The nanobody covers a mostly helical patch on an antibiotic biosynthesis monooxygenase from Glycomyces. Two stretches of helix rich in alanine and glycine form most of this surface, with a histidine-bearing loop at one edge.

Target: MRSHRPHHNARAAPVQSSIGSGYGGAMIVVHAYVYAQTEHREAYRAGLQAMREATLAGDAGCLEYSVWADSDDPDKFVFVERWTDLASLKAHIDAPHHVGASAALEALRARPADIHVFEAEPIDL

Starting nanobody: QVQLVETGGGLVQPGGSLRLSCTASGFDFRGAMMTWYRQAPGKQRELVAVIILADGVTNYTDSVRGRFTISRDNTKNMVYLQMNSLKPEDTAVYYCNVIANPSWGQGTQVTVSS

In silico complex, binder last:
């Protein structure tokens, strides 16, 4: 039997990816594109960094939370996020630091955030 | 570490005014995003107002916009919340904080009652 199930033995920690996950090992990927008003760009960048710091310090299930600046448009940034499951992402969205930072950042934003959420599994190339 | 002390609460009649103060220490006040939150009995803590200290830019939750004003005095390391036209539904414990700080002060009680 089950020799057809390599059980993710080559590279994964297959026990973790198979056990306890509501998605059977899938993770949640978020790309959130955000745009600063030019005159507030520096305060905006500092606010994005504060959000990242709070998230990494206190939000369970956060696997990645990075902030990148666009190479051509200095007012454009993206959050690149990975979460163990949707419940962890929802808890992050409702956290006081996220609610507070989002309200502050909204005041400095040139346009609404453009947020994309995916359910994904990593693959080898 | 970070210390945040809220003062200025009290009992006031509907339509009245109060000014809350937040004394801050243990972090760089001038680079911070400072917030006021409130928590009514049996409810979750909710955002009231935010100020970005570098630019002085503010934002408010809709229920207080036009009635409350958040402000700062960077030379005194103070953040304020001027509350005008107070309503019974503004009754809560009010907390100040800085984004990324996980700890809360004791807050200051505001009670709006006839």
């Amino acid at each position: 039997m089950r020799s057809h199930r390599p059980h993710h033995n080559a590279r994964a920690a297959p026990v973790q990816s198979s056990i306890g996950s509501g998605y059977g090992g899938a993770m949640i990927v978020v790309h959130a594109y955000v745009y600063a008003q030019t005159e507030h760009r520096e305060a905006y960048r500092a606010g994005l960094q504060a959000m990242r710091e709070a998230t990494l310090a206190g939000d369970a299930g956060c696997l990645e939370y990075s902030v990148w600046a666009d190479s051509d448009d200095p007012d454009k940034f993206v959050f690149v996020e990975r979460w163990t499951d949707l419940a962890s992402l929802k808890a992050h969205i409702d956290a006081p630091h996220h609610v507070g930072a989002s309200a502050a950042l909204e005041a400095l934003r040139a346009r609404p955030a453009d947020i994309h959420v995916f359910e994904a599994e990593p693959i080898d190339l | 570490q970070v210390q945040l002390v809220e003062t200025g609460g009290g009992l006031v009649q509907p339509g009245g005014s109060l000014r809350l103060s937040c004394t801050a220490s243990g972090f760089d006040f001038r680079g911070a995003m400072m917030t006021w939150y409130r928590q009514a009995p049996g409810k979750q803590r909710e955002l009231v107002a935010v100020i970005i200290l570098a630019d002085g830019v503010t934002n408010y939750t809709d229920s207080v916009r036009g009635r409350f004003t958040i402000s700062r005095d960077n030379t005194k390391n103070m953040v304020y919340l001027q509350m005008n036209s107070l309503k019974p539904e503004d009754t809560a414990v009010y907390y100040c904080n800085v984004i990324a700080n996980p700890s809360w002060g004791q807050g200051t009680q505001v009670t709006v009652s006839s």

All structures here are predictions, and effects on binding are computed from them rather than measured. Numbering is sequential along each chain, not an antibody scheme. Mutations are always in the nanobody, and the residues they contact are the target's. The template is the best design so far, initially the starting nanobody.

## Mutant 1: I52L

I52 in CDR2 packs against target A104 and L108. What I52L does is sharply reduce predicted binding. No reliable pose emerges. Leucine is the same size but branches farther out, so shape probably matters here.

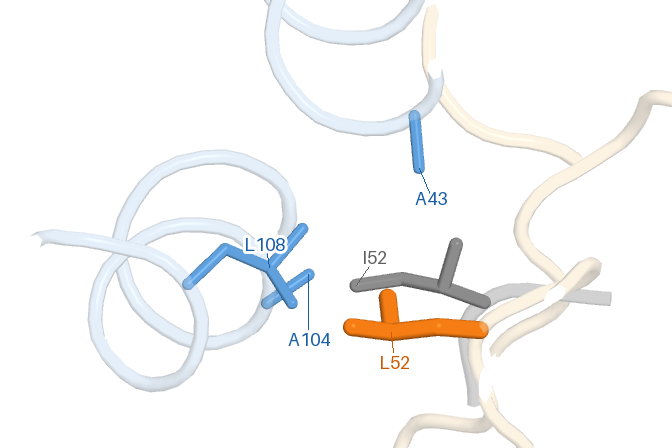
I52L near A43, A104 and L108, with the old side chain gray, the new one orange and target residues blue. Throughout, dashed lines are the polar contacts of just the one model drawn; only those that persist from model to model count as bonds in the text.

## Mutant 2: D55S

D55 in CDR2 rests against target H40 and hydrogen-bonds to it. The D55S mutant performs worse than the template in the model. The nanobody docks differently, with serine just grazing H97, which suggests the H40 bond helps set its orientation.

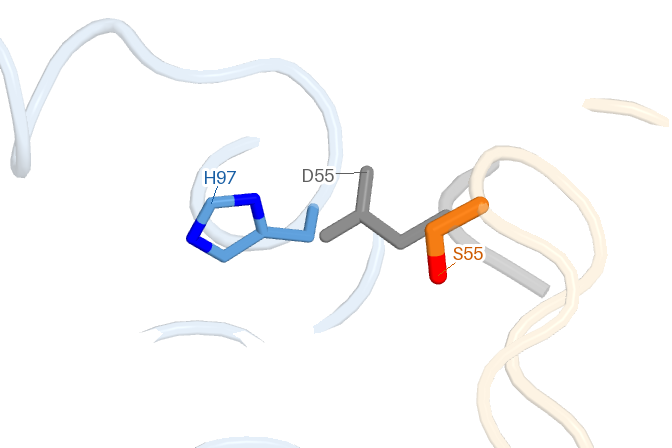
D55S near target H97, with the old binder overlaid on the new pose.

## Mutant 3: M33F and D55S

M33 in CDR1 lies on target G47, A101 and A104, while D55 holds H40. This pair gives a looser predicted binder. F33 touches G47 and A104, and S55 finds no stable partner. Losing aspartate could explain the drop by itself.

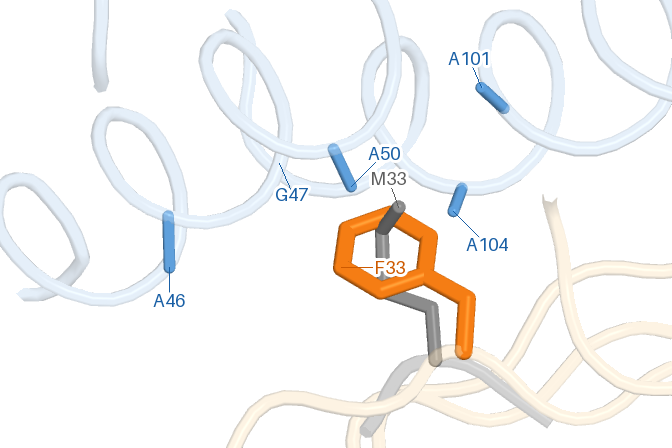
M33F among target G47, A101 and A104.

## Mutant 4: N59K and A100Y

N59 in CDR2 hydrogen-bonds to the backbone of target A103, and A100 in CDR3 touches target A54. In silico, affinity declines. Tyrosine reaches A50, M51, A54 and A101, but lysine loses the hydrogen bond, and nanobody M33, V50 and V57 each drop a contact. The gain at one edge apparently cannot cover those losses.

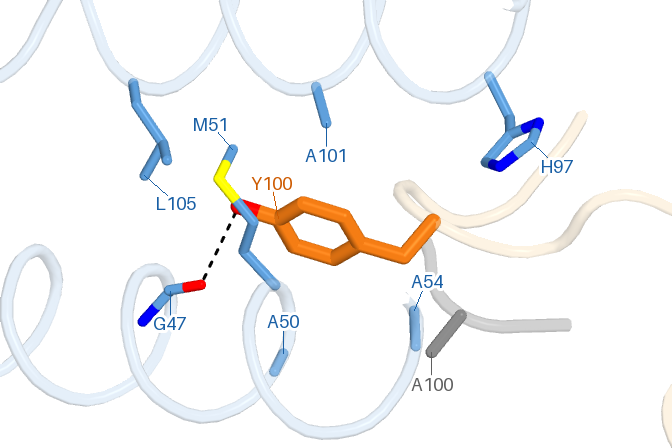
A100Y near target A50, M51, A54 and A101.

## Mutant 5: F29I and D55S

F29 in CDR1 has no consistent target contact, and D55 bonds to H40. Together, the mutations leave predicted binding about where it was, so the template stays. The pose changes, with S55 against H97 and I29 still off the target. The contacts don't explain why this fares better than D55S alone.

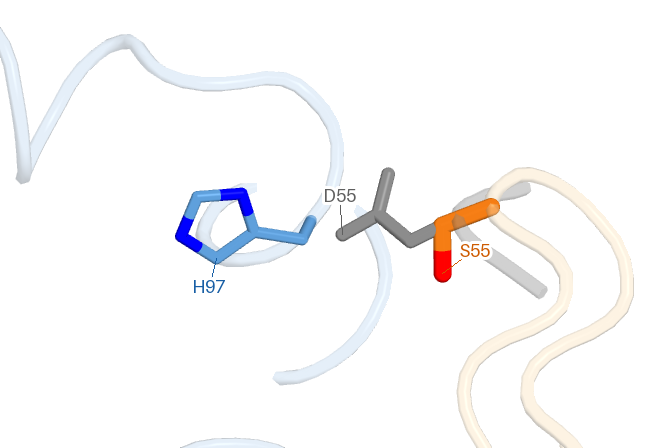
D55S beside target H97, with the old binder overlaid on the new pose.

## Mutant 6: F29I and A100P

F29 sits off the interface, and A100 touches only target A54. This mutant outperforms the template in the model, and both mutations carry forward. P100 spreads over A50, E53 and A54, while I29 makes no lasting contact. Proline may add compact packing and stiffen CDR3, though its share of the gain isn't isolated.

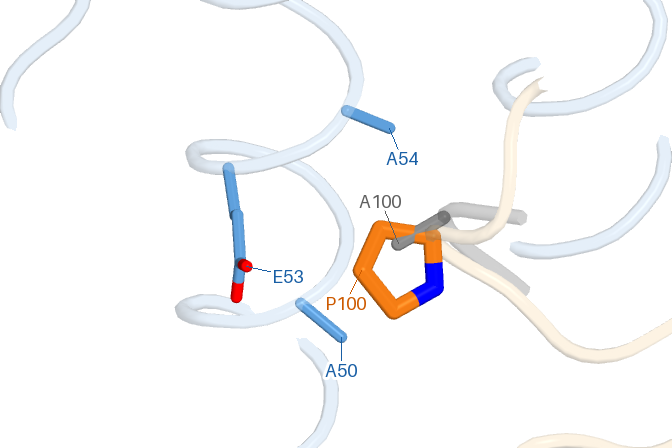
A100P against target A50, E53 and A54.

## Mutant 7: M33V and V57T

M33 now covers target G47, A101, A104 and L105, and V57 in CDR2 meets L108. The result is a far looser predicted binder, with no dependable pose. Valine may be too short to reach between the helices, or threonine too polar beside leucine.

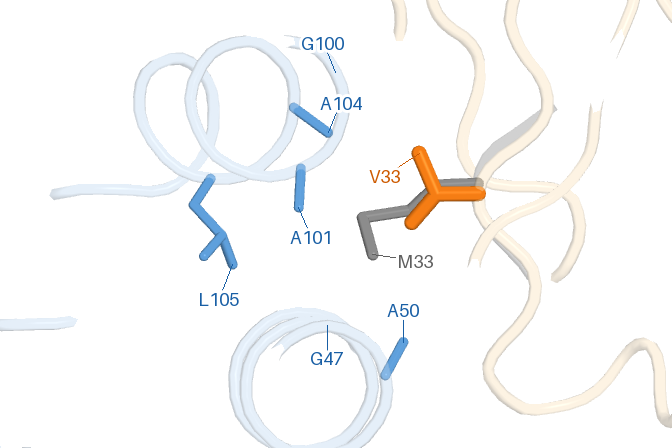
M33V near target G47, A101, A104 and L105.

## Mutant 8: V57G and T58W

V57 leans on target L108, and its neighbor T58 only brushes A107. Computed affinity falls steeply, and the model cannot settle on a pose. Glycine removes a packing side chain while tryptophan adds bulk next door, and either could disturb CDR2.

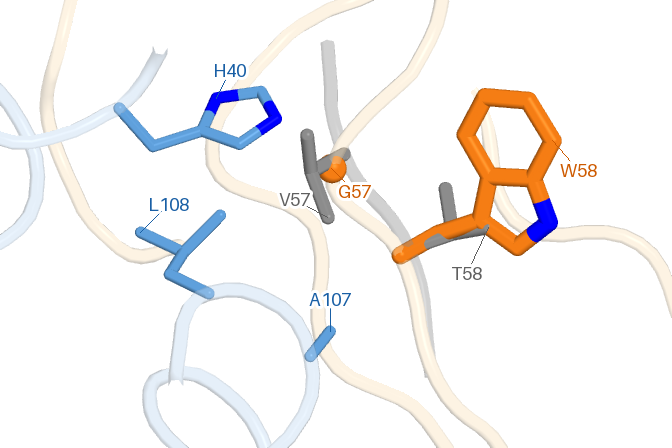
V57G and T58W near target A107 and L108, overlaid on the earlier design's pose.

## Mutant 9: I99F and P100Q

In CDR3, I99 contacts target A50, H97, G100 and A101, and P100 covers A50, E53 and A54. These mutations greatly reduce predicted binding. No convincing pose remains. The aromatic ring may not fit, and glutamine gives up proline's rigidity.

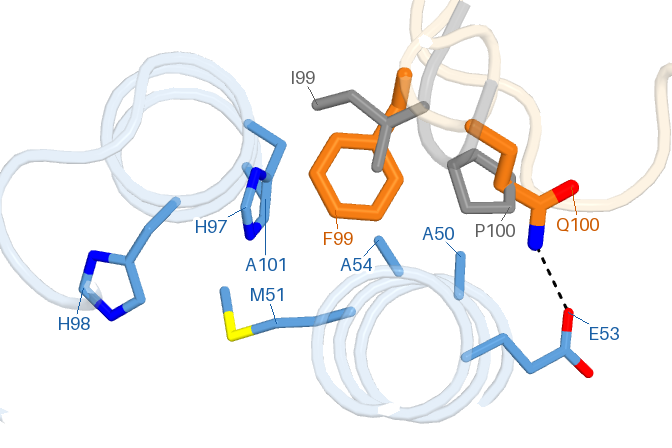
I99F and P100Q near target A50, E53, A54 and H97.

## Mutant 10: V57T

V57 packs against target L108. The V57T mutant performs on par with the template in the model and is not adopted. Threonine, shaped much like valine, keeps the contact. That points to M33V as the likelier problem in mutant 7.

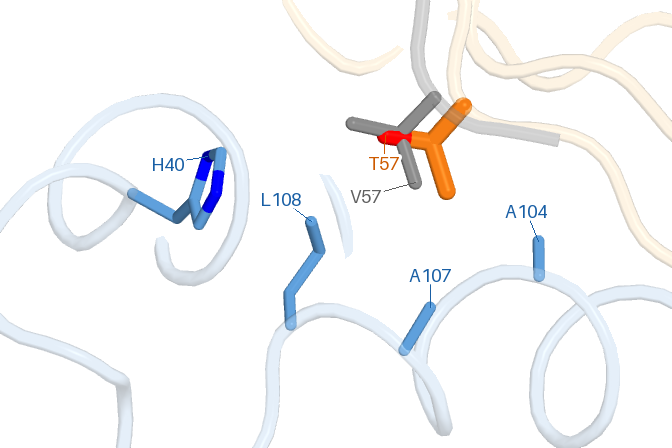
V57T beside target A107 and L108.

## Mutant 11: D55R

D55 supplies the hydrogen bond to target H40. D55R yields a much looser predicted binder. Arginine instead bonds to and packs against H97, the pose shifts, and nanobody N59 loses its packing on A103. A long, positive side chain seems a poor match for the H40 site.

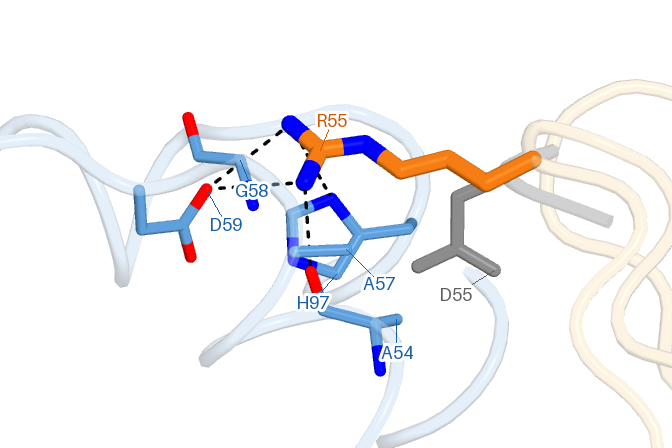
D55R beside target H97, with the old binder overlaid on the new pose.

## Mutant 12: M33I and I52D

M33 spans target G47, A101, A104 and L105, and I52 meets A104 and L108. In silico, affinity drops a long way. In a different pose, both new residues touch A43 and D52 hydrogen-bonds to H40. Neither holds the A104 helix, whose nonpolar face probably disfavors a buried charge.

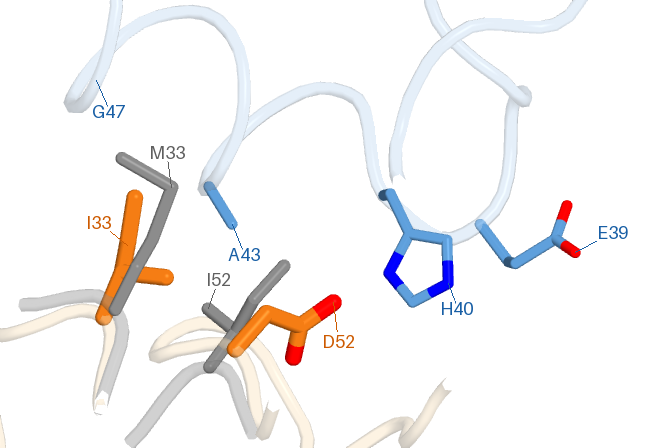
M33I and I52D near target H40 and A43, with the old binder overlaid on the new pose.

## Mutant 13: I52V

I52 sits against target A104 and L108. What I52V does is boost predicted binding, making this the new template. Valine keeps only the L108 contact, so extra contacts don't explain the gain. Given the leucine result, a tight space may favor a compact side chain branched near the backbone.

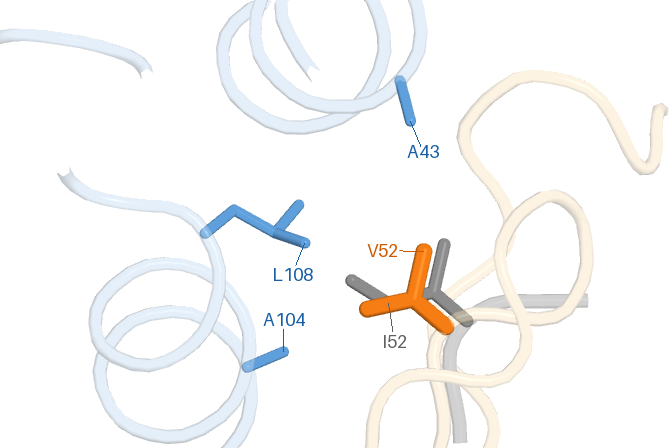
I52V near target A104 and L108.

## Mutant 14: D28I and M33F

D28 in CDR1 has no regular target partner, while M33 contacts G47, A101, A104 and L105. This mutant beats the template in the model, and both mutations are kept. F33 retains all those partners, and I28 stays off the target. Nanobody A54 gains target A43, while V57 loses a contact with A107. A flat ring plausibly suits the exposed glycine and alanines, but D28I may contribute too.

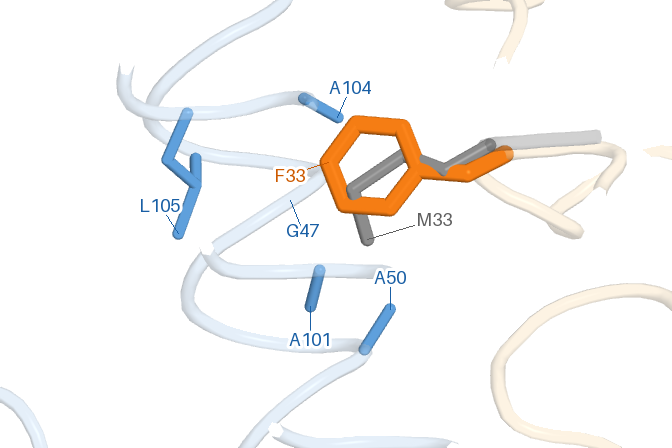
M33F against target G47, A101, A104 and L105.

## Mutant 15: A32S and P100L

A32 in CDR1 skims target A46, G47 and A50, and P100 covers A50, E53 and A54. The pair makes a looser predicted binder. Serine loses touch with the target, and leucine keeps E53 and A54 but not A50. Nanobody I99 trades G100 for M51 and A54, and L47 also loses G100, suggesting a less snug seating.

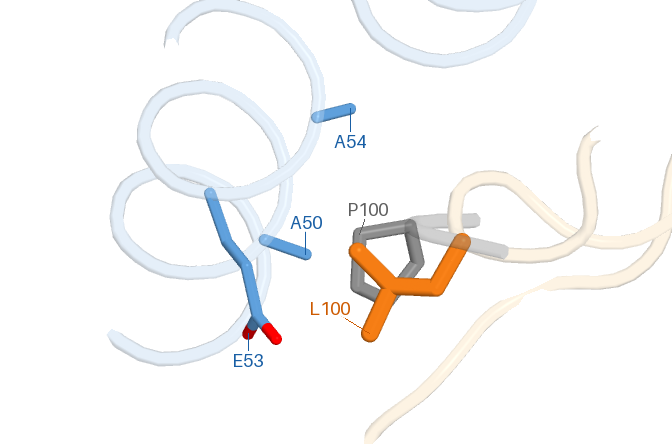
P100L near target A50, E53 and A54.

## Mutant 16: D55E and I99K

D55 bonds to target H40 and touches A43, while I99 contacts A50, H97, G100 and A101. Computed affinity declines sharply. Glutamate preserves aspartate's contacts, but lysine only grazes H97, and F33 loses G47 and L105. A new bond from N59 to target E106 doesn't compensate. Charge in the nonpolar spot at 99 is the likelier cause.

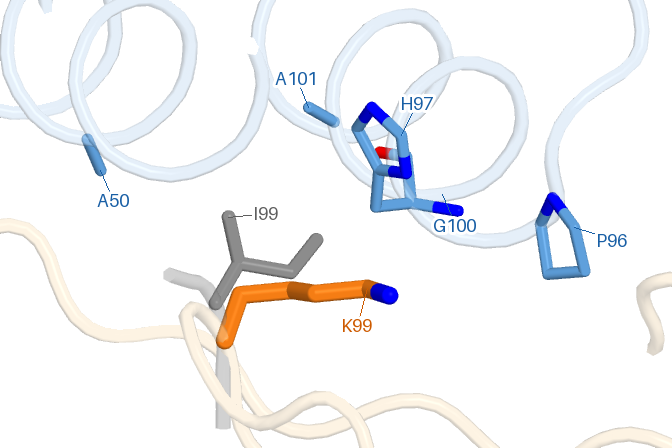
I99K near target A50, H97, G100 and A101.

## Mutant 17: D55H and V57F

D55 engages target H40 and A43, and V57 touches L108. These mutations cut predicted binding heavily, leaving no trustworthy pose. Two rings may crowd this edge, and histidine also removes the negative charge facing H40.

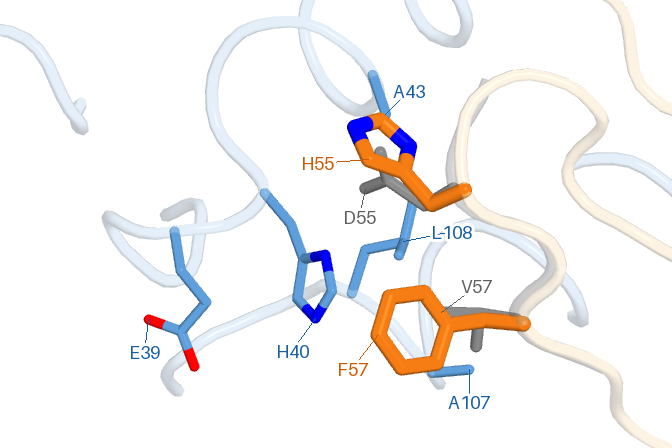
D55H and V57F near target H40, A43 and L108, overlaid on the earlier design's pose.

## Mutant 18: F33L and V50L

F33 lies across target G47, A101, A104 and L105, and V50 in CDR2 meets A103 and A104. The mutant performs far worse than the template in the model. No clear pose forms. Leucine may underfill position 33 or overfill position 50, even though both stay hydrophobic.

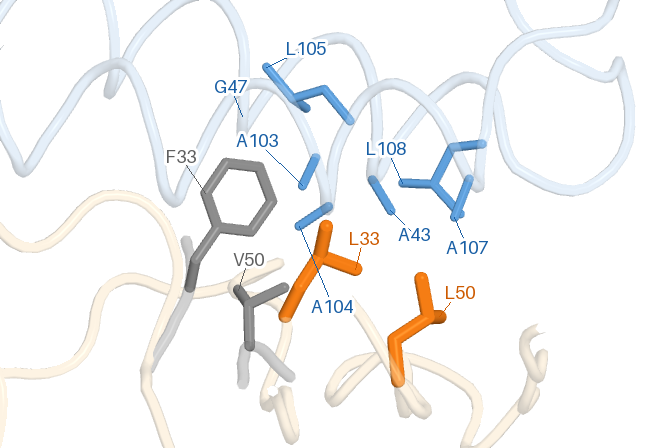
F33L and V50L near target G47, A103, A104 and L105.

## Mutant 19: V57I and N59D

V57 touches target L108, and N59 bonds to the A103 backbone. The result is a much looser predicted binder. I57 keeps L108 and adds H40, but D59 hardly reaches A103, and nanobody I99 loses H97. Aspartate cannot donate a hydrogen bond to a backbone carbonyl as asparagine can, and target E106 may repel it, so N59D is the main suspect.

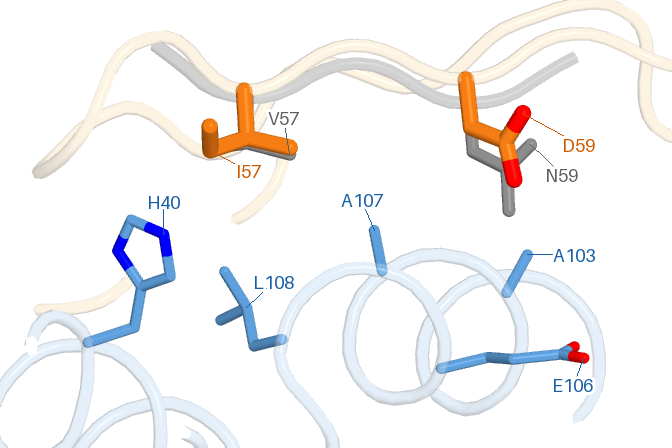
V57I and N59D near target H40, A103, E106 and L108.

## What the target wants

The best design is mutant 14, carrying D28I, F29I, M33F, I52V and A100P. It is predicted to bind far better than the starting nanobody, with a confidently modelled interface.

Final nanobody: QVQLVETGGGLVQPGGSLRLSCTASGFIIRGAFMTWYRQAPGKQRELVAVIVLADGVTNYTDSVRGRFTISRDNTKNMVYLQMNSLKPEDTAVYYCNVIPNPSWGQGTQVTVSS

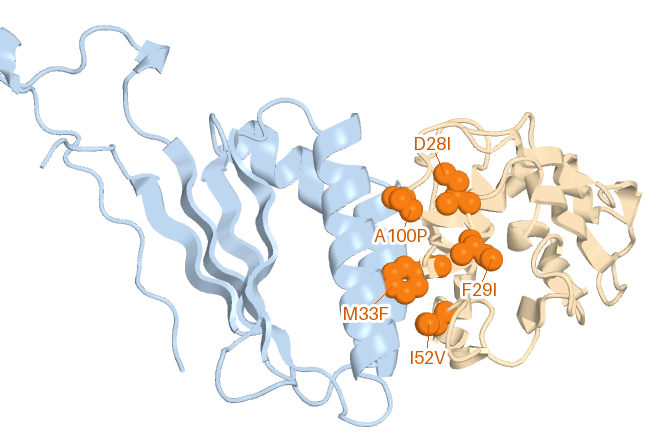
The final complex, with the target pale blue, the binder pale orange and side chains that differ from the start as orange spheres.

The predictions favor closely fitted nonpolar side chains over the helices: phenylalanine or methionine at nanobody position 33, valines at 50 and 52, valine or threonine at 57, isoleucine at 99 and proline at 100. Framework L47 and W104, never varied, add packing on target V99, G100 and P96. The isoleucines at 28 and 29 have no evident interface role.

Around that core, the favored hydrogen bonds run from nanobody D55 to target H40, and from N59 and the untested Y37 to the backbone of target A103 and P96.

The predictions argue against leucine at 52 and arginine at 55. With less certainty, since the mutations came in pairs, they also disfavor shorter branched residues at 33, charge at 52, 59 or 99, and added bulk at 50, 58 or 99.